The starting design is an antibody Fv modelled against the sulfur carrier subunit of molybdopterin synthase from an unclassified Candidatus Bathyarchaeota organism.

Target: MINVTVKFFTTLREITGTRERTIEIGEETMVEEVLDKLREEYGKAFEEYVYEKDGKQLSSGLQFLVDGRNIFTISGQKTKLSQNSVLAIIPPIEGGFTA

Starting Fv: VH: QVQLVQSGAEVKKPGSSVKVSCKASGGTLGNYLVGWVRQAPGQGLEWVGSVLANLGTTNYARKFQGRVTITADKSSNIAYMELTSLRFEDTAVYYCARTKYYGTEDVSYMFDIEEEVWGQGTTVTVSS VL: QSALTQPPSASGSPGQSVTISCTGTYNDVGGYIDVSWYQQHAGKVPKLMIFENSFRASGVPDRFSGSKSGNTASLTVSGLQAEDEADYYCSSRNYKNGSSVFGGGTKLTVL

A model of the two together, with the target as the first chain:
Amino acid sequence: MINVTVKFFTTLREITGTRERTIEIGEETMVEEVLDKLREEYGKAFEEYVYEKDGKQLSSGLQFLVDGRNIFTISGQKTKLSQNSVLAIIPPIEGGFTA
Amino acid sequence: QVQLVQSGAEVKKPGSSVKVSCKASGGTLGNYLVGWVRQAPGQGLEWVGSVLANLGTTNYARKFQGRVTITADKSSNIAYMELTSLRFEDTAVYYCARTKYYGTEDVSYMFDIEEEVWGQGTTVTVSS
Amino acid sequence: QSALTQPPSASGSPGQSVTISCTGTYNDVGGYIDVSWYQQHAGKVPKLMIFENSFRASGVPDRFSGSKSGNTASLTVSGLQAEDEADYYCSSRNYKNGSSVFGGGTKLTVL
């Protein structure tokens, strides 16, 4: 078993009620599996924010980083996790606005 | 645990320059944004600028463009703010702060303000 | 001329509640922008109290709460105590580059 920390920001902190969630998982676990666990735990609000309407593809407005690397430069949702990995879910940037 | 220790107070003449240092002790500046905030006597907090320590990327408040240079030496864990062409209104306490960030240079950054750490402040007095 | 407008002062008696407002634009408060609140006692370094609109920083008592509605963020101090007398600043931070803006500050007096 290994521990993985998921970091939440902005809307996801409101949805989950926390800034982070540490999950104990198997050593062969992938990002997809972690996100499925979170979807089951936090329900429809999480699903609607994190996934496209099909409930399978990740929202194109979000970025998913494992230990600072975009998962799409690795294996996407099939990206494997390691002991003490951090999965950060980065919220969208408002288009054209300076904030 | 982690502390930002700033250089000592400075007295400078108008037209001169000041360089304030900010050293991380018990931690690192890598993967952090180092921001600089000042406070003139009896006044509020004012953002000066920042640097992403690993990347060297800077952002300065419009008011300070052309007069401020903010740098970080991640190997020594020291950040610097240099302000040139000093004026009387530059008299203030200058604070550095370290903020954790997530992201890559090709995408936006997310800043974790809860892990923000402030230095003790450096008083800069501009006087003739 | 701060982009974030706060009342210059606020006051309350011990045990009462006080709310401090912080009003800006959509790009400074109302949108996908995180508002923070800092407490500063005279001669001291600012201390983070609230981050991301409503989360309390570590060690901050439950009587401090933050919220955001439209282009206005609010800090509420309930159960007011003498040690709450301080200056309070709101701040917002740009996601893309980490730039910040501060409100003009509110001096809270405990009567």

Residues are numbered sequentially along each chain. All structures here are computed, so every binding effect is a prediction rather than a measurement.

CDR-H3 supplies most of the interface. VH Y102 lies against target K7, F9 and A88, and VH M110 against target F9, I90 and P91. VH V107 meets target Q63, and VH S108 meets target I93. Salt bridges join VH D112 to target K7 and R19, VH E114 to target R19, and VL E52 to target R13. Framework residue VL F51 also rests on target R19.

Each step is compared with the parent, the best design so far.

## Step 1: VH 114 and VL 95

Does VH E114S + VL Y95Q disrupt association with the target?

Prediction: No, association is about the same.

Serine cannot keep VH E114's salt bridge to target R19, while VL Y95 in CDR-L3 has no steady contact to lose. The bridge may be dispensable, though the variant's placement is too uncertain to tell. The parent stays.

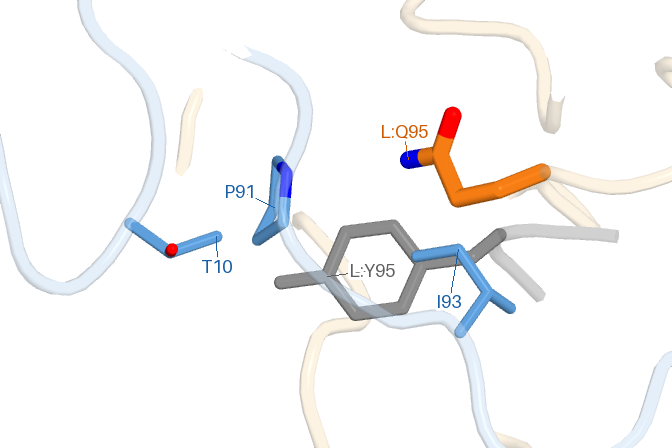
VL Y95Q near target T10, P91 and I93, with the old side chain gray, the new one orange and target residues blue. Each close-up shows one of several predicted models, with close polar atoms joined by dashes; only those that persist from model to model count as bonds in the text.

## Step 2: VH 103 and 108

Judge VH G103F + VH S108Q: does binding drop?

Prediction: Yes, it drops.

In the parent, VH G103 grazes target L65 and VH S108 sits against target I93. Both substitutions add bulk and may crowd CDR-H3, but no reliable pose confirms this. Neither is kept.

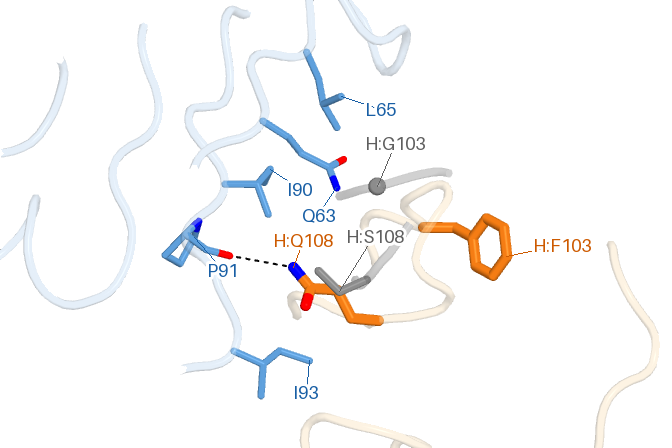
VH G103F + VH S108Q with target Q63, L65, I90, P91 and I93.

## Step 3: VL 32 and 51

Verdict on VL Y32S + VL F51L?

Prediction: Detrimental.

VL Y32 in CDR-L1 has no lasting contact, whereas VL F51 offers target R19 an aromatic face. Leucine lacks that ring and brings no charge to compensate, one possible cost. The new contacts are unresolved, and the parent stands.

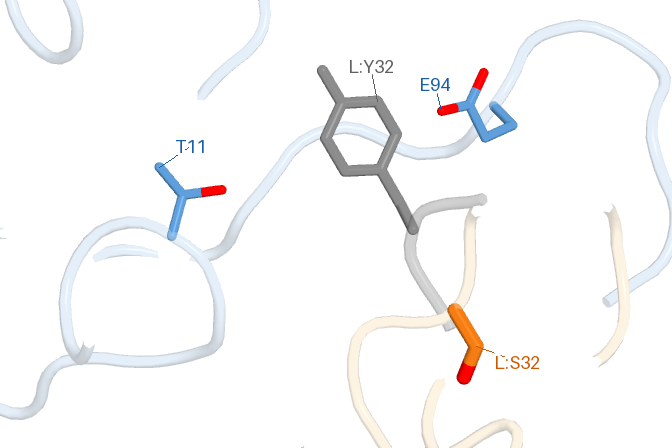
VL Y32S overlaid on the parent's pose, near target T11 and E94.

## Step 4: VH 108 and 110

Does VH S108N + VH M110E disrupt association?

Prediction: Yes, association is disrupted.

Glutamate would put a charge where VH M110 meets the nonpolar target F9, I90 and P91, and asparagine enlarges the residue beside target I93. Burying charge is the likelier penalty, though the variant cannot be placed with confidence. Both are discarded.

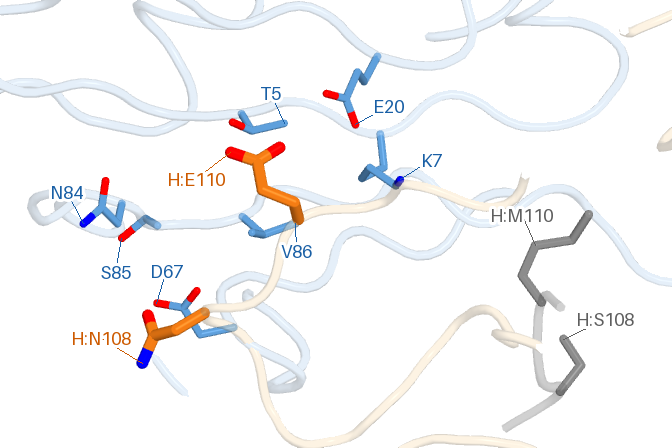
VH S108N + VH M110E superposed on the parent's pose, with target K7, E20, D67 and V86 among the residues drawn.

## Step 5: VH 115 and VL 34

Judge VH E115Q + VL D34H: does binding drop?

Prediction: Yes, it drops.

VH E115 only brushes target K7, and VL D34 has no steady partner. Removing these acids could weaken attraction to the target's basic residues, but the pose is uncertain and the contacts offer little explanation. The parent remains.

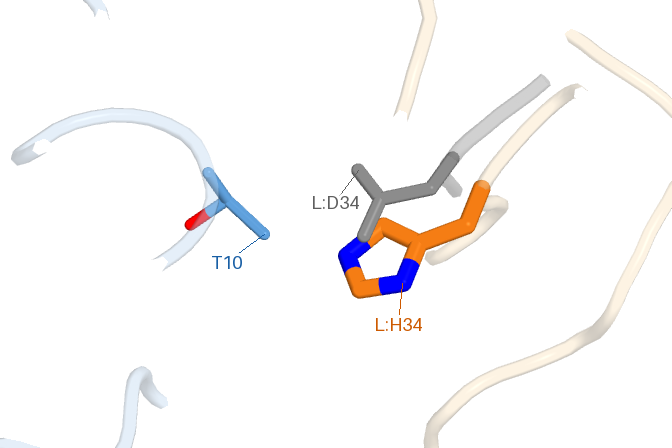
VL D34H laid onto the parent's pose, near target T10.

## Step 6: VH 102 and VL 95

Verdict on VH Y102D + VL Y95W?

Prediction: Detrimental.

Aspartate is too short and polar to cover target K7, F9 and A88 as VH Y102 does, a plausible cost. Tryptophan enlarges a VL residue that has no regular contact. No dependable pose emerges, and neither is retained.

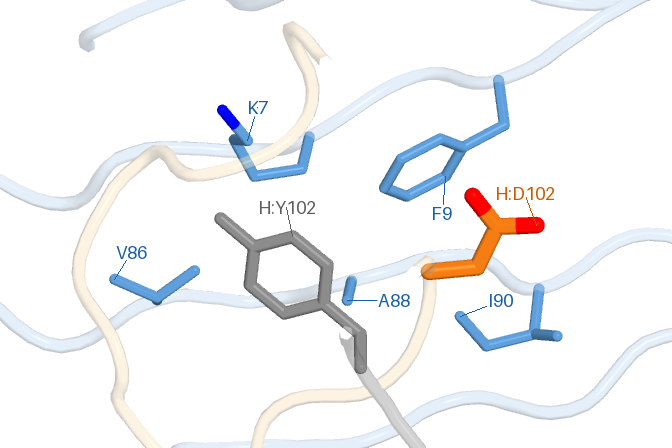
VH Y102D overlaid on the parent's pose, with target K7, F9, V86, A88 and I90.

## Step 7: VH 108 and VL 95

Does VH S108G + VL Y95H disrupt association?

Prediction: No, association is promoted.

VH G108 now only skims target I93, while VL H95 settles against it, a contact the tyrosine never held. VL Y32 gains contact with target P91, although VH E115 comes near the like-charged target E20. Trimming one neighbour of target I93 may let the other approach. Both substitutions enter the new parent.

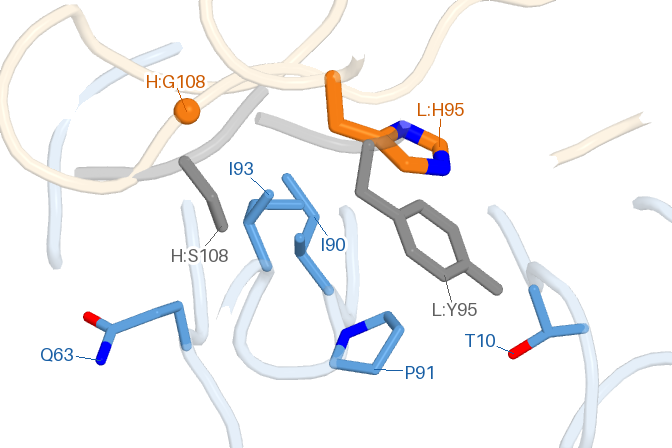
VH S108G + VL Y95H with target T10, Q63, I90, P91 and I93.

## Step 8: VH 102 and 103

Judge VH Y102F + VH G103L: does binding drop?

Prediction: Yes, it drops sharply.

Phenylalanine keeps the ring that covers target K7, F9 and A88 but loses the hydroxyl. Leucine adds bulk where VH G103 grazes target L65 and I90. As in step 2, crowding or lost glycine flexibility could be responsible, but the pose is unreliable and the hydroxyl may matter too. The parent is unchanged.

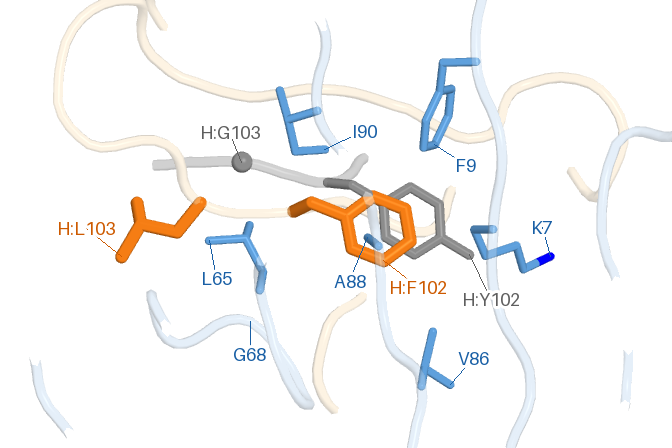
VH Y102F + VH G103L with target K7, F9, L65, A88 and I90 among the residues drawn.

## Step 9: VH 115 and VL 95

Verdict on VH E115Q + VL H95Y?

Prediction: Detrimental.

Glutamine removes a like charge near target E20, but also any attraction to nearby basic residues. Tyrosine replaces the histidine resting on target I93. With the new contacts undetermined, either could be at fault, and neither is kept.

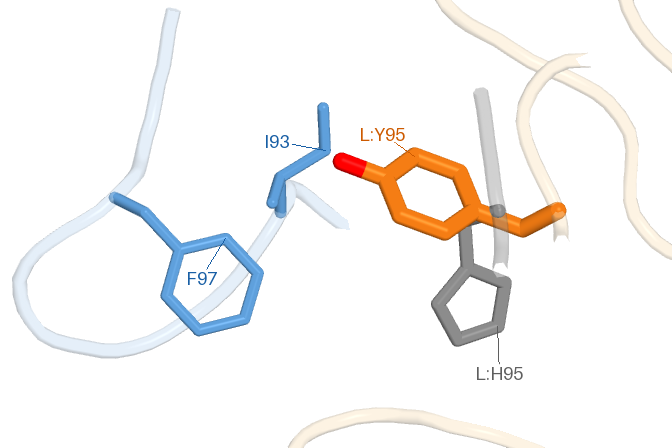
VL H95Y near target I93 and F97.

## Step 10: VL 32 and 55

Does VL Y32G + VL F55W disrupt association?

Prediction: No, association is strongly promoted.

VL Y32 lies against target T10, P91, P92 and I93 in the parent. Glycine instead hydrogen-bonds through its backbone to target T98. VL N27 and I33 gain target F97, and VH M110 reaches target T98, suggesting that removing the ring admits the target's C-terminal tail. In CDR-L2, VL W55 keeps the contact with target R13 using a broader ring. The pair is carried forward and shares the credit.

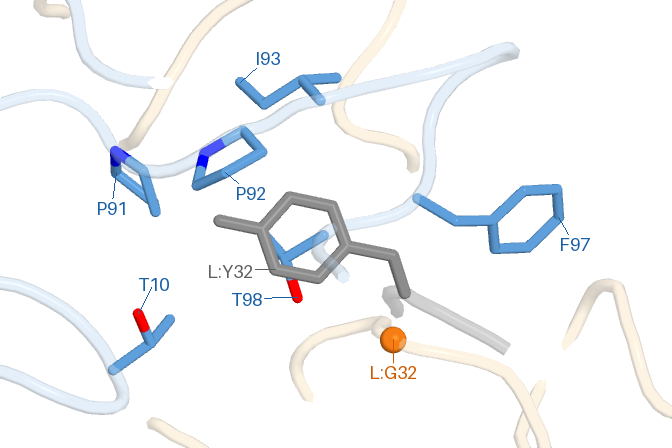
VL Y32G with target T10, P91, P92, I93, F97 and T98.

## Step 11: VH 113 and VL 51

Judge VH I113T + VL F51E: does binding drop?

Prediction: No, it climbs.

VL F51, by now only brushing target R13, becomes a glutamate that forms a salt bridge with it. VL E52 gains a hydrogen bond to the backbone of target T10, while VH D112 nears the like-charged target E20. VH 113 has no steady contact before or after, so the new bridge is the likelier cause. Both join the parent.

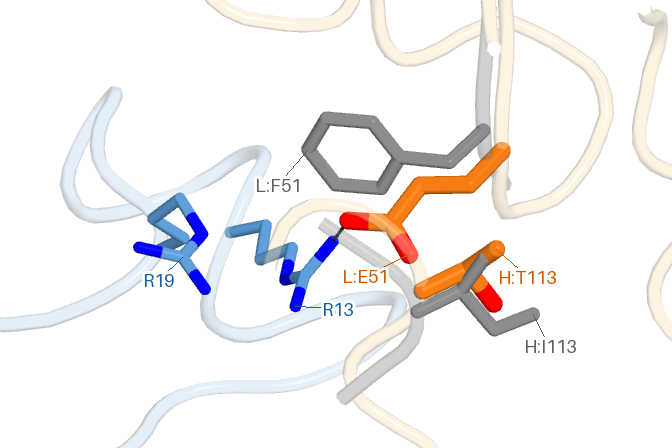
VH I113T + VL F51E with target R13 and R19.

## Step 12: VL 55 and 96

Verdict on VL W55N + VL K96R?

Prediction: Strongly detrimental.

VL W55 spans target R13, G17 and T18, a surface too broad for asparagine. Arginine preserves the charge of VL K96, which touches target G96. Losing the ring seems the larger change, though the variant has no trustworthy pose. The parent stays.

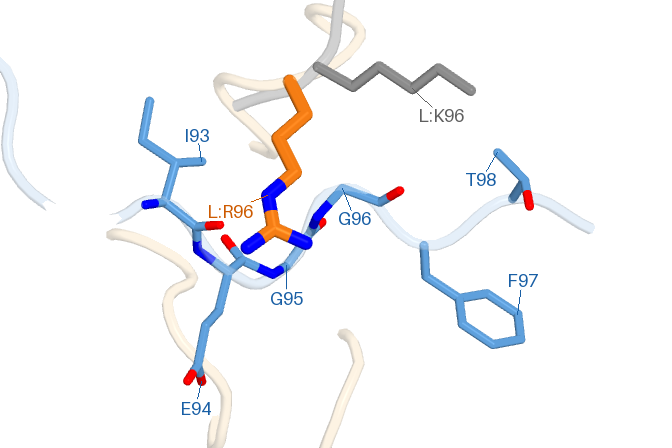
VL K96R superposed on the parent's pose, beside target I93 through T98.

## Step 13: VL 52 and 94

Does VL E52Q + VL N94S disrupt association?

Prediction: Yes, association is disrupted.

VL Q52 trades the salt bridge to target R13 for a hydrogen bond, and loses both target F9 and the bond to target T10's backbone. VL S94 lies against target F97, which asparagine only grazed. Target R19 exchanges its bridges to VH D112 and E115 for one to VL E51. The lost charge pairing probably outweighs the gains, and neither substitution is kept.

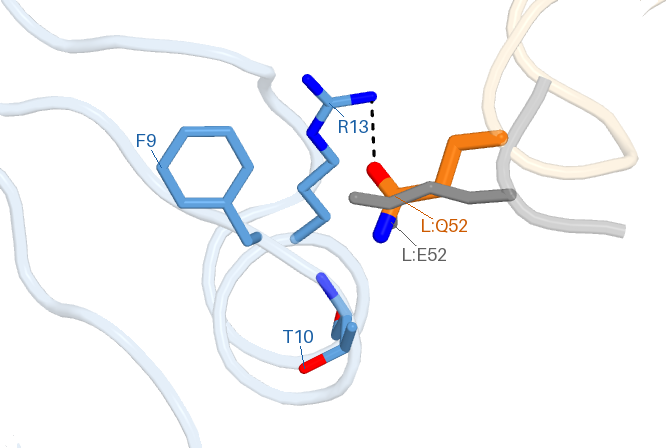
VL E52Q with target F9, T10 and R13.

## Step 14: VH 110 and VL 32

Judge VH M110Y + VL G32Y: does binding drop?

Prediction: Yes, it drops steeply.

VH Y110 retains target F9, I90 and P91 but swaps target I93 for T10. VL Y32 presses on target E94, which glycine only skimmed. Target R19 again leaves VH D112 and E115 for VL E51. The rigid rings may fit less well than flexible methionine and tiny glycine. The parent stands.

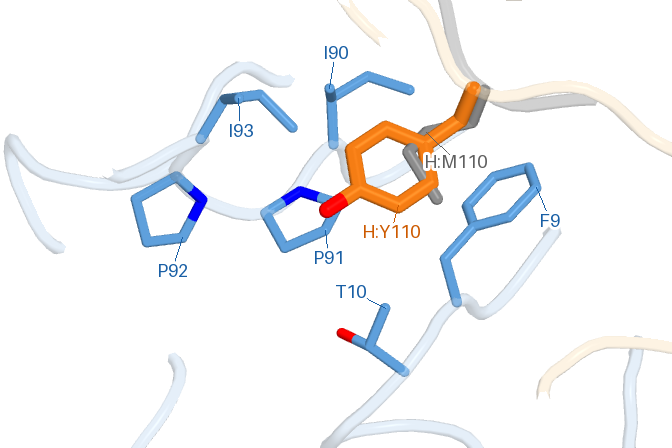
VH M110Y with target F9, T10 and I90 through I93.

## Step 15: VH 104 and VL 26

Verdict on VH T104G + VL Y26A?

Prediction: Strongly detrimental.

VH 104 shifts its light contact from target G68 to Q63, VL 26 loses its faint touch on target E94, and the whole pose moves. Such marginal contacts do not explain the loss, so these side chains may instead support their loops. Both substitutions are rejected.

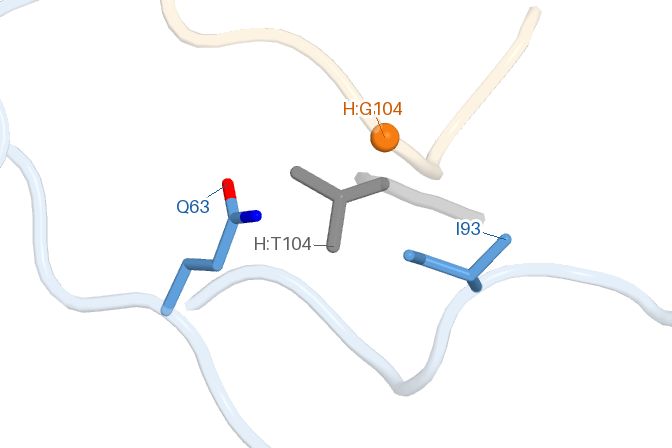
VH T104G near target Q63 and I93, with the parent laid onto the variant's pose.

## What the target wants

The best design comes from step 11 and carries VH S108G + VH I113T + VL Y32G + VL F51E + VL F55W + VL Y95H. It is predicted to bind far better than the start, with a confidently modelled interface.

Final Fv: VH: QVQLVQSGAEVKKPGSSVKVSCKASGGTLGNYLVGWVRQAPGQGLEWVGSVLANLGTTNYARKFQGRVTITADKSSNIAYMELTSLRFEDTAVYYCARTKYYGTEDVGYMFDTEEEVWGQGTTVTVSS VL: QSALTQPPSASGSPGQSVTISCTGTYNDVGGGIDVSWYQQHAGKVPKLMIEENSWRASGVPDRFSGSKSGNTASLTVSGLQAEDEADYYCSSRNHKNGSSVFGGGTKLTVL

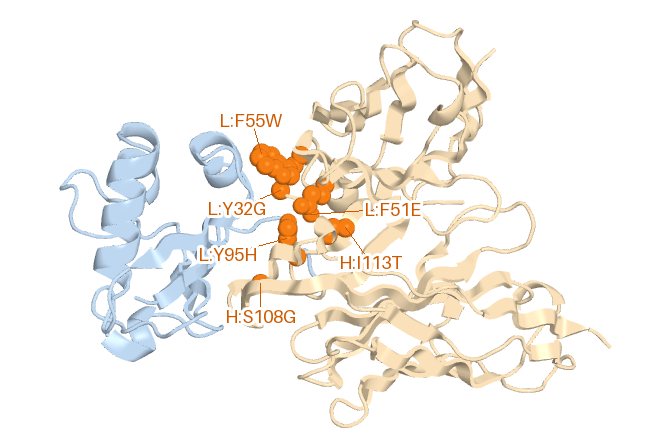
The final complex, target pale blue and binder pale orange, with side chains that differ from the start as orange spheres.

Because substitutions come in pairs, individual preferences are inferences. The predictions favor tyrosine at VH 102 and methionine at VH 110 over the nonpolar patch formed by target F9, A88, I90 and P91. They favor acids facing the basic residues: VH D112 and E115 at target K7 and R19, and VL E51 and E52 at target R13. VH E114 also pairs with target R19 but appears more negotiable.

A broad aromatic at VL 55 suits target R13, G17 and T18. Near the target's tail, histidine at VL 95 meets I93, VL K96 meets G96 and VL N27 meets F97, with glycines at VH 108 and VL 32 apparently leaving room.

The predictions disfavor charge on the nonpolar patch, bulk at VH 103, VH 108 or VL 32, neutralizing VL E52 or VH E115, and trimming VH T104 and VL Y26 together.